# Mutating a minibinder against a cyanobacterial NTF2 family protein

The target is a nuclear transport factor 2 (NTF2) family protein from Cyanophyceae, possibly one domain of a longer chain.

Target sequence: MVPKDMLEHTTVSIEGVDNATVIRYMDDMNANDFDALIELFAPDGAMHPPFQKPIVGKEAILQFLQEDCKNLKVVPESGVEEPAEEGFEQFRVKGKVYSPWLNAWVNVAWRFSLNLEGKISLVAIEVIASPKELLKFVS

Starting minibinder, 76 residues: SEEEKEREVREIIERFKEMFEKQPGPPSMIIFAEEVFKILAREVYGFSDEEVERFLREFRRAIREGIEEHRRRAAQ

Modelled complex:
């Protein structure tokens, strides 16, 4: 019998945000469980990575996760609930992401828009860095 | 001086080329690198939009050469 602590996975804790979907997004990203992660999205949901157009629809998002997000590490630290359009919840979460390609941690903010069913309608990711901080990535 | 700034920007292009030569990464990394490079050229070195576009052509060529070199070494 496998001990219970060997089956336990890490669950992130985000100061100011205890929304289950937001927490599961981070846990699934860290586990590279993209099949579970994509089920958090609404059928017409979108992911908006930094610097590029939103990726719309679960099939396209899953492909992006598999190709671009493998072995990223996400460390959400704190967040707040924000005002949202009727029928949605919105959260802004700050933290950092480890990029294996950069071999560096990048400060980021996530903005989650959830529909009434608690599914992700949009998650947008913003890089939080001054130009001087960006210069360090290529030093 | 203007010449010193251009030299420093070209050194950054070379560093990005080396990063892609070592590991090309996924397609999103090219987009990320281009946007970071544009921010650096504009915000750190103060180049105009026209000058940044010229440097971007050099940057894109360098990245292609870096990825091509990676592929050549992997094929050996």
């Amino acid at each position: 019998m496998v001990p219970k602590d060997m089956l336990e996975h890490t669950t992130v804790s985000i100061e100011g945000v205890d929304n289950a979907t937001v927490i599961r997004y981070m846990d699934d990203m860290n586990a590279n469980d993209f099949d579970a992660l994509i089920e958090l999205f609404a059928p017409d949901g979108a992911m908006h990575p930094p610097f590029q157009k939103p990726i719309v629809g679960k099939e396209a998002i899953l492909q992006f996760l598999q190709e671009d997000c493998k072995n990223l590490k996400v460390v959400p630290e704190s967040g707040v609930e924000e005002p949202a359009e009727e029928g949605f919840e919105q959260f802004r979460v700050k933290g950092k992401v480890y990029s294996p390609w950069l071999n560096a941690w990048v400060n980021v903010a996530w903005r989650f828009s959830l529909n009434l069913e608690g599914k992700i309608s949009l998650v947008a990711i913003e890089v939080i860095a001054s130009p001087k901080e960006l210069l360090k990535f290529v030093s | 001086s203007e010449e010193e700034k251009e030299r420093e920007v070209r050194e950054i292009i070379e560093r990005f080329k080396e990063m892609f030569e070592k590991q090309p990464g996924p397609p999103s990394m090219i987009i990320f690198a281009e946007e970071v490079f544009k921010i650096l050229a504009r915000e750190v070195y103060g180049f105009s939009d026209e000058e940044v576009e010229r440097f971007l052509r050099e940057f894109r060529r360098a990245i292609r050469e870096g990825i091509e070199e990676h592929r050549r070494r992997a094929a050996q």

The target's site is largely hydrophobic. Loops supply F51, Q52, W101, L102 and S139, and a strand supplies V127. One helical stretch carries F64, E67 and D68, and another carries P131, K132, L134, L135, F137 and V138. The binder meets this surface with helix 1, helix 2 and the loop between them.

All structures and outcomes here come from computation, and no affinity has been measured. Every mutation is in the binder, and each variant is built on and compared with the best design so far, initially the starting sequence.

## Variant 1: F16→L + I39→E

If F16→L + I39→E is engineered into this binder, the target is predicted to find it a much looser partner. In helix 1, L16 still meets target V138, as phenylalanine does. In helix 2, I39 lies against target F51, P131 and L134, whereas E39 reaches only L134. Binder I12 also loses target L135, and binder R15 loses its hydrogen bond to the V138 backbone.

A carboxylate among nonpolar side chains is a plausible cost, but the smaller residue at 16 may contribute too.

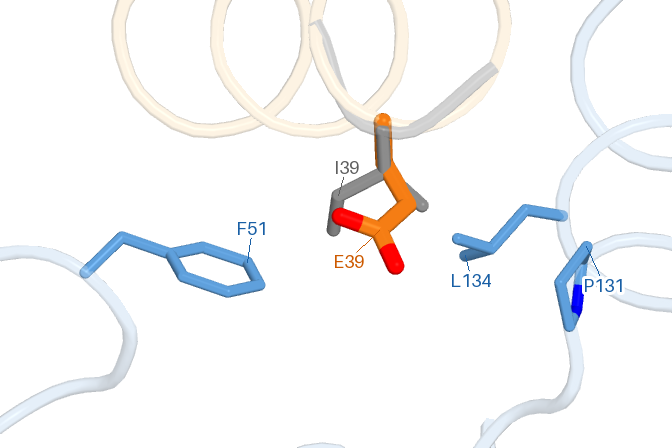
I39→E beside target F51, P131 and L134, with the old side chain gray, the new one orange and target residues blue. Here and below, any dashes link polar atoms that lie close in one sampled model; only those that persist from model to model count as bonds in the text.

## Variant 2: I31→P

When I31→P is introduced, predicted binding holds steady. Near the start of helix 2, I31 touches target F51 and Q52, while proline keeps only Q52. This particular contact with F51 appears dispensable, and proline is often easier to accommodate early in a helix than in its middle.

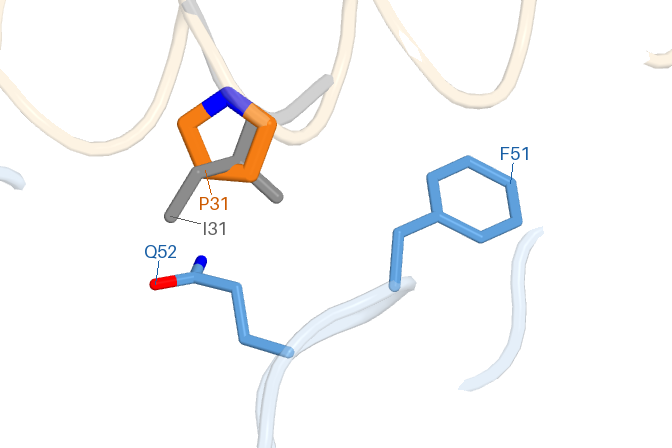
I31→P with target F51 and Q52.

## Variant 3: F32→M + E43→V

Should the binder carry F32→M + E43→V, its affinity is expected to fall. F32 in helix 2 sits against target F51 and L102, but methionine only grazes P50, F51 and Q52. Further along the helix, V43 retains the glutamate's contact with target P131. Binder I12 and R15 lose their contact and hydrogen bond, respectively, with target V138.

Losing the broad aromatic ring at 32 is the likelier cause, although the pair does not isolate it.

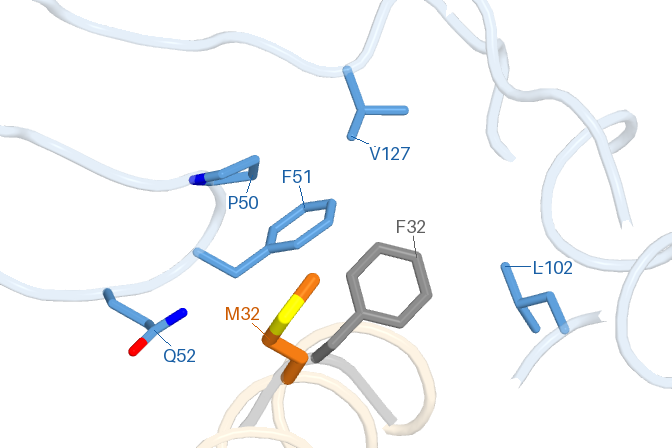
F32→M among target P50, F51, Q52, L102 and V127.

## Variant 4: S28→A

Note: S28→A is expected to leave the complex about as strong as before. At the beginning of helix 2, S28 hydrogen-bonds to target D68 through both its backbone and its side chain. Alanine lacks the hydroxyl but keeps the backbone bond and still rests against D68, suggesting that the hydroxyl adds little.

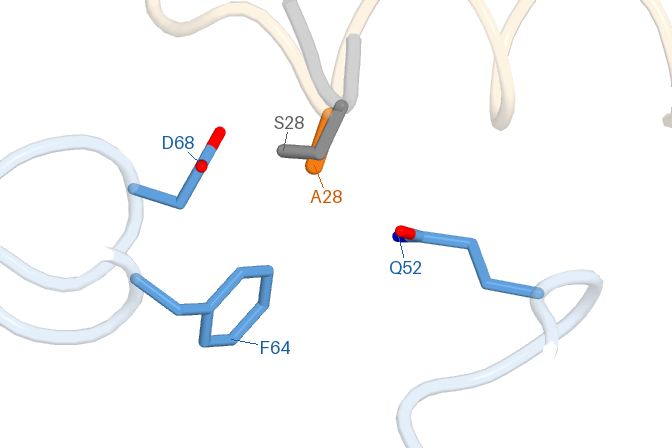
S28→A near target Q52, F64 and D68.

## Variant 5: F20→V

With F20→V, the target is predicted to find the binder an essentially unchanged partner. F20 in helix 1 leans on target W101, which the shorter valine hardly reaches. Binder M19 and M29 gain target L102 and binder S28 gains F64, while binder I12 loses L135. The new contacts may offset the missing ring.

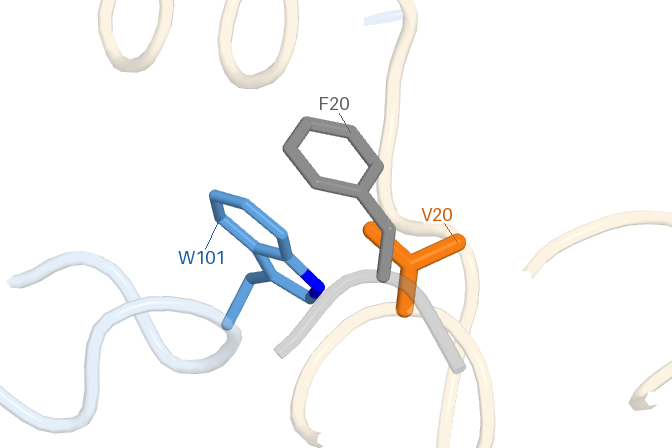
F20→V next to target W101.

## Variant 6: P24→M + G25→Y

When P24→M + G25→Y enters the binder's loop, modelled binding declines. Both original residues only skim target W101. M24 does the same, while Y25 makes fuller contact, and binder P26 and M29 gain W101 and L102, respectively. However, binder M19 and F20 lose W101, and Q23 loses its backbone hydrogen bond to it.

The tyrosine may displace other partners of W101, or removing proline may loosen the loop.

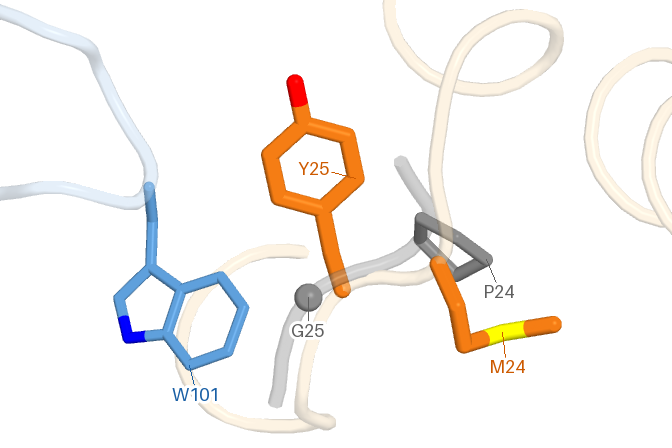
P24→M and G25→Y around target W101.

## Variant 7: F32→W

Should the binder carry F32→W, its predicted affinity holds steady. Tryptophan preserves the phenylalanine's contacts with target F51 and L102 and adds W101, while binder I12 loses V138. The position evidently accepts a larger aromatic without benefiting from it, consistent with a ring being the useful feature.

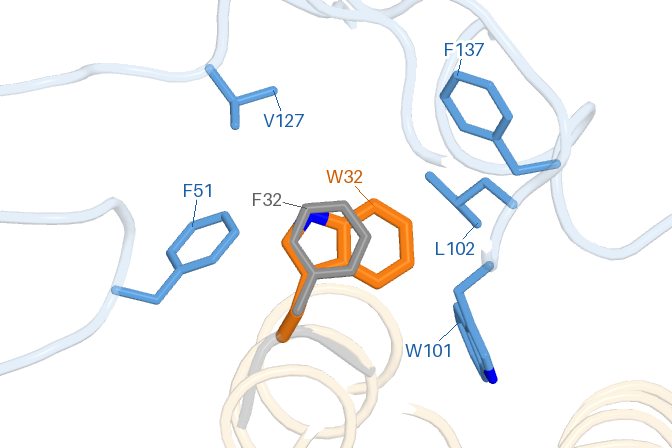
F32→W among target F51, W101, L102, V127 and F137.

## Variant 8: E35→L + L40→M

E35→L + L40→M is expected to weaken the complex greatly. Both positions are in helix 2. L35 touches target F51 just as glutamate does, but M40 keeps only L135 of the leucine's partners, L134 and L135. Although binder F32 gains L134, binder I39 loses it, V44 loses P131 and I12 loses L135.

The pattern suggests a poorer fit along the target's P131–L135 stretch, for which either mutation could be responsible.

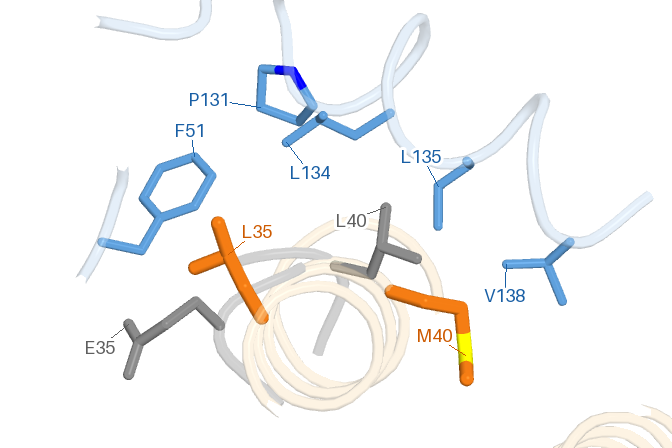
E35→L and L40→M with target F51, P131, L134, L135 and V138.

## Variant 9: I31→E + E35→F

If I31→E + E35→F is built in, the target is predicted to hold the binder far more loosely. E31 keeps target Q52 and loses F51, while F35 maintains its position's contact with F51. Binder F32 gains F137, and binder I12 loses L135.

These contacts do not explain so large a drop, since I31→P gives up F51 without penalty. The charge at 31 or the larger hydrophobic group at 35 might be at fault.

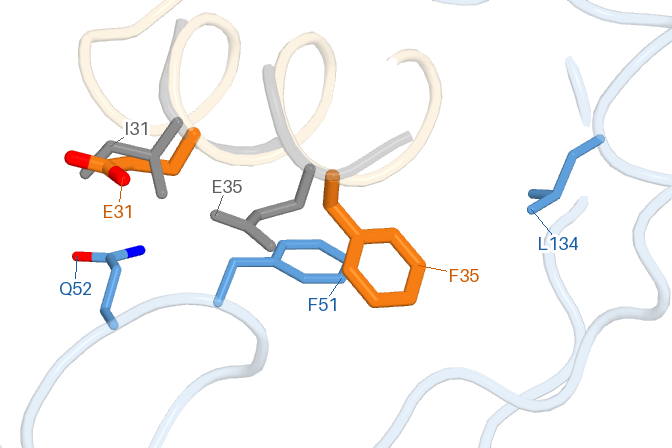
I31→E and E35→F beside target F51, Q52 and L134.

## Variant 10: G25→A

When G25→A is introduced, predicted binding improves. The loop glycine scarcely reaches target W101, whereas alanine settles against it, as does neighbouring binder P26. Binder Q23 trades a hydrogen bond from its own backbone for one to the backbone of W101.

A methyl group may add contact and steady the loop without the crowding a tyrosine could cause. This variant becomes the best design so far, and A25 is carried forward.

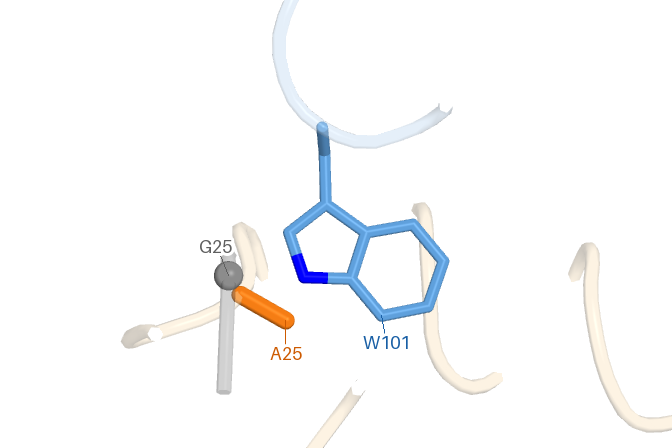
G25→A beside target W101.

## Variant 11: R15→K

Should the binder carry R15→K, its computed affinity stays about level. R15 in helix 1 hydrogen-bonds to the backbone of target V138 and touches S139. Lysine keeps the positive charge but simply rests against V138, so that hydrogen bond does not appear essential. Arginine stays.

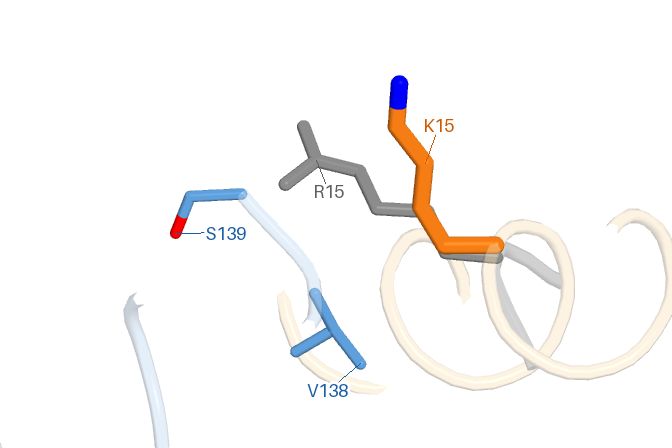
R15→K with target V138 and S139.

## Variant 12: F20→Y + V36→W

Note: F20→Y + V36→W is expected to weaken the complex sharply. Y20 preserves the contact with target W101. In helix 2, V36 touches only target L134, whereas tryptophan also reaches L102, F137 and V138 and hydrogen-bonds to the L134 backbone. Meanwhile, binder I31 loses F51 and binder F32 loses L102.

The bulky indole may wedge neighbouring residues away from the target, though the tyrosine's role is not separated. More contacts at one position need not make a better interface.

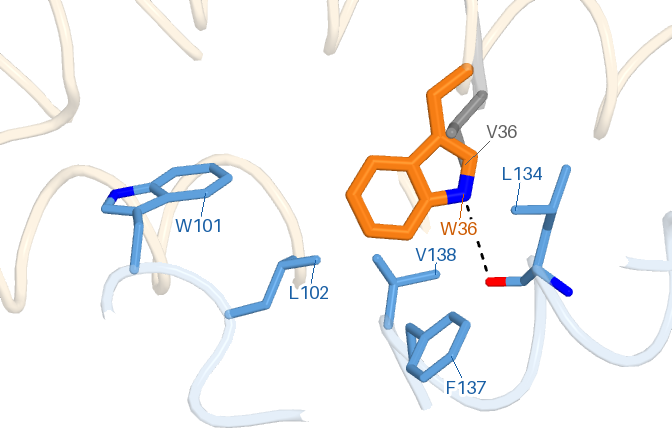
V36→W among target W101, L102, L134, F137 and V138.

## Variant 13: F16→W + E35→T

With F16→W + E35→T, the target is predicted to find the binder a tighter partner. F16 meets only target V138, while W16 spans W101, L102, F137 and V138. T35 retains F51. Binder R15 gains side-chain contact with V138, M19 gains L102, and the P24 backbone hydrogen-bonds to W101, although A25 loses its contact there.

The indole plausibly fills a hydrophobic space between the target's loop and helix, but a smaller, uncharged residue beside F51 could also help. Both mutations join A25 in the new best design so far.

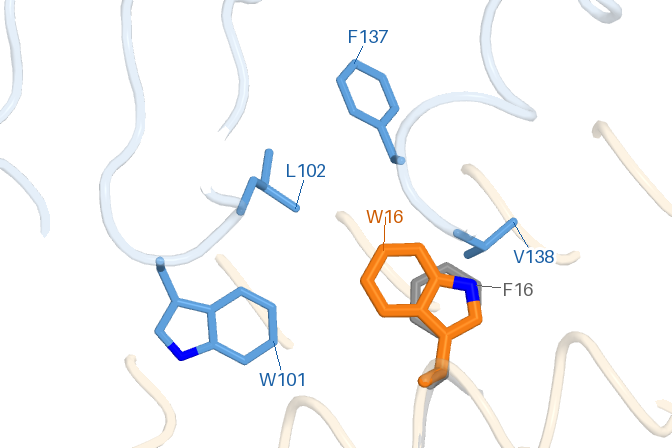
F16→W among target W101, L102, F137 and V138.

## Variant 14: E43→D

When E43→D is introduced, modelled binding is about the same. The shorter acid still touches target P131, and binder P26 loses D68. Side-chain length seems to matter little at 43, and the mutation is not kept.

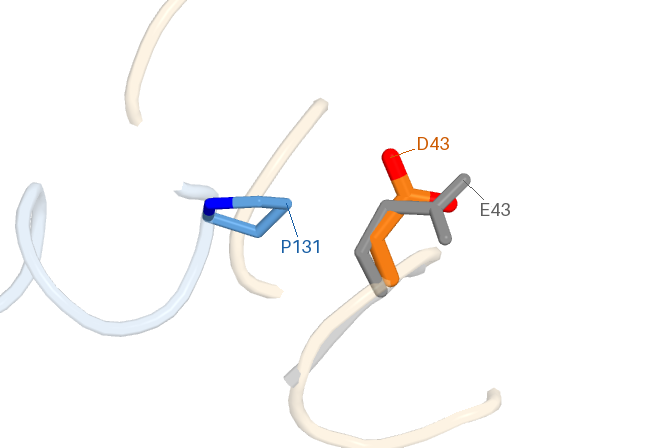
E43→D next to target P131.

## Variant 15: Q23→A + F32→W

Should the binder carry Q23→A + F32→W, its affinity is predicted to fall. W32 touches target F51, L102 and F137, as F32 now does. In the loop, Q23 lies against target W101 and hydrogen-bonds to its backbone, while alanine offers only a bond from its own backbone. Binder A25 gains W101 and P27 gains E67, but W16 loses F137, P24 loses its hydrogen bond and S28 sits less closely against D68.

Since F32→W alone is neutral in variant 7, suspicion falls on Q23→A. That earlier design lacks W16, however, so the two tryptophans may instead crowd each other.

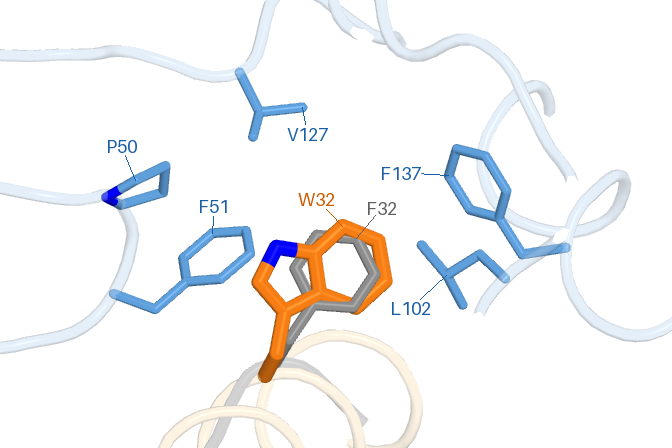
F32→W among target P50, F51, L102, V127 and F137.

## Variant 16: P27→R + E43→F

P27→R + E43→F is expected to leave the complex's strength much as it is. At the start of helix 2, arginine, like proline, only brushes target D68, so the opposite charges form no evident salt bridge. F43 keeps P131, and binder R15 loses V138. Position 43 seems to accept an aromatic about as readily as an acid.

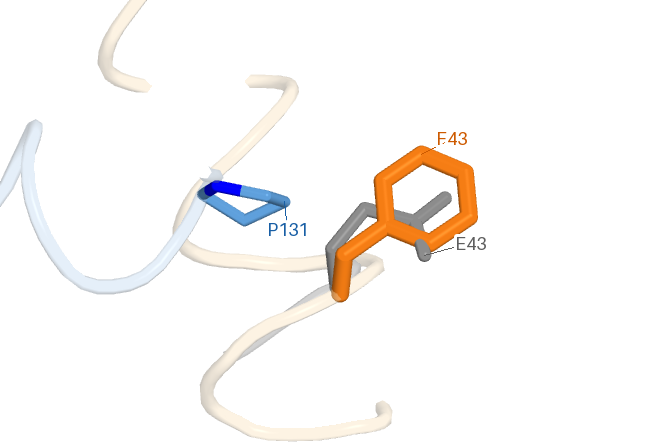
E43→F next to target P131.

## Variant 17: P27→H

If P27→H is engineered in, the target is predicted to hold the binder about as tightly as before. Histidine, too, makes only glancing contact with target D68. Position 27 probably lies too far toward the rim for these substitutions to matter.

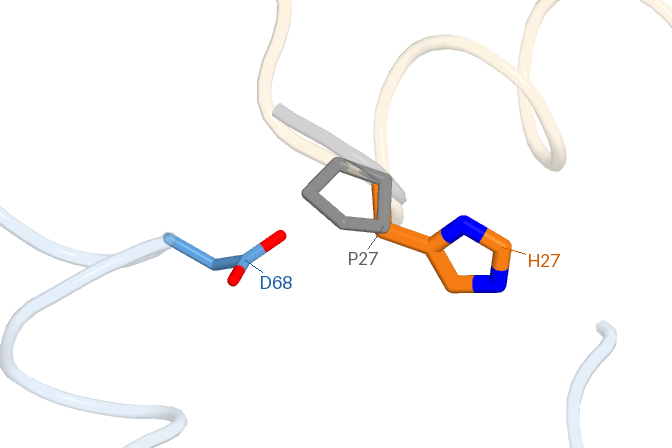
P27→H near target D68.

## Variant 18: L40→I

When L40→I is introduced, computed binding holds steady. Isoleucine preserves the leucine's contacts with target L134 and L135, while binder R15 loses V138. Either branched aliphatic residue appears to suit this patch, and leucine stays.

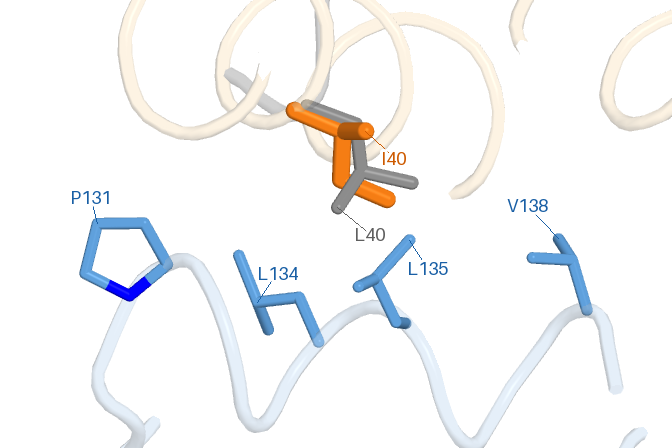
L40→I with target P131, L134, L135 and V138.

## The final design

The best design overall is variant 13, carrying F16→W + G25→A + E35→T. It is predicted to bind better than the starting design, and its interface is modelled with confidence.

Final sequence: SEEEKEREVREIIERWKEMFEKQPAPPSMIIFAETVFKILAREVYGFSDEEVERFLREFRRAIREGIEEHRRRAAQ

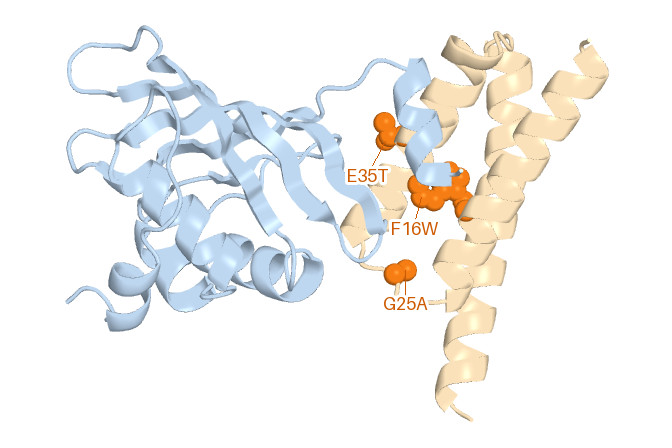
The final complex, with the target pale blue, the binder pale orange and the side chains that differ from the start as orange spheres.

## What this target wants from a binder

The predictions favor hydrophobic coverage of target W101, L102, F137 and V138, with tryptophan at binder 16 and an aromatic at 32 that also reaches F51. In the binder's loop, they favor a small alanine at 25, the only mutation predicted to help on its own, and support keeping P24 and Q23, which hydrogen-bond to W101.

Along helix 2, they favor modest aliphatic side chains against target P131, L134 and L135: valine at 36, isoleucine at 39, and leucine or isoleucine at 40. Threonine at 35 is favored in combination with W16. Binder positions 15, 20, 27, 28, 31 and 43 each tolerate at least one substitution.

The predictions argue against glutamate at 31 or 39, methionine at 32 or 40, leucine at 16, leucine or phenylalanine at 35, and bulky rings at 25 or 36. Each of these appears only in a paired mutation, so its individual cost remains uncertain.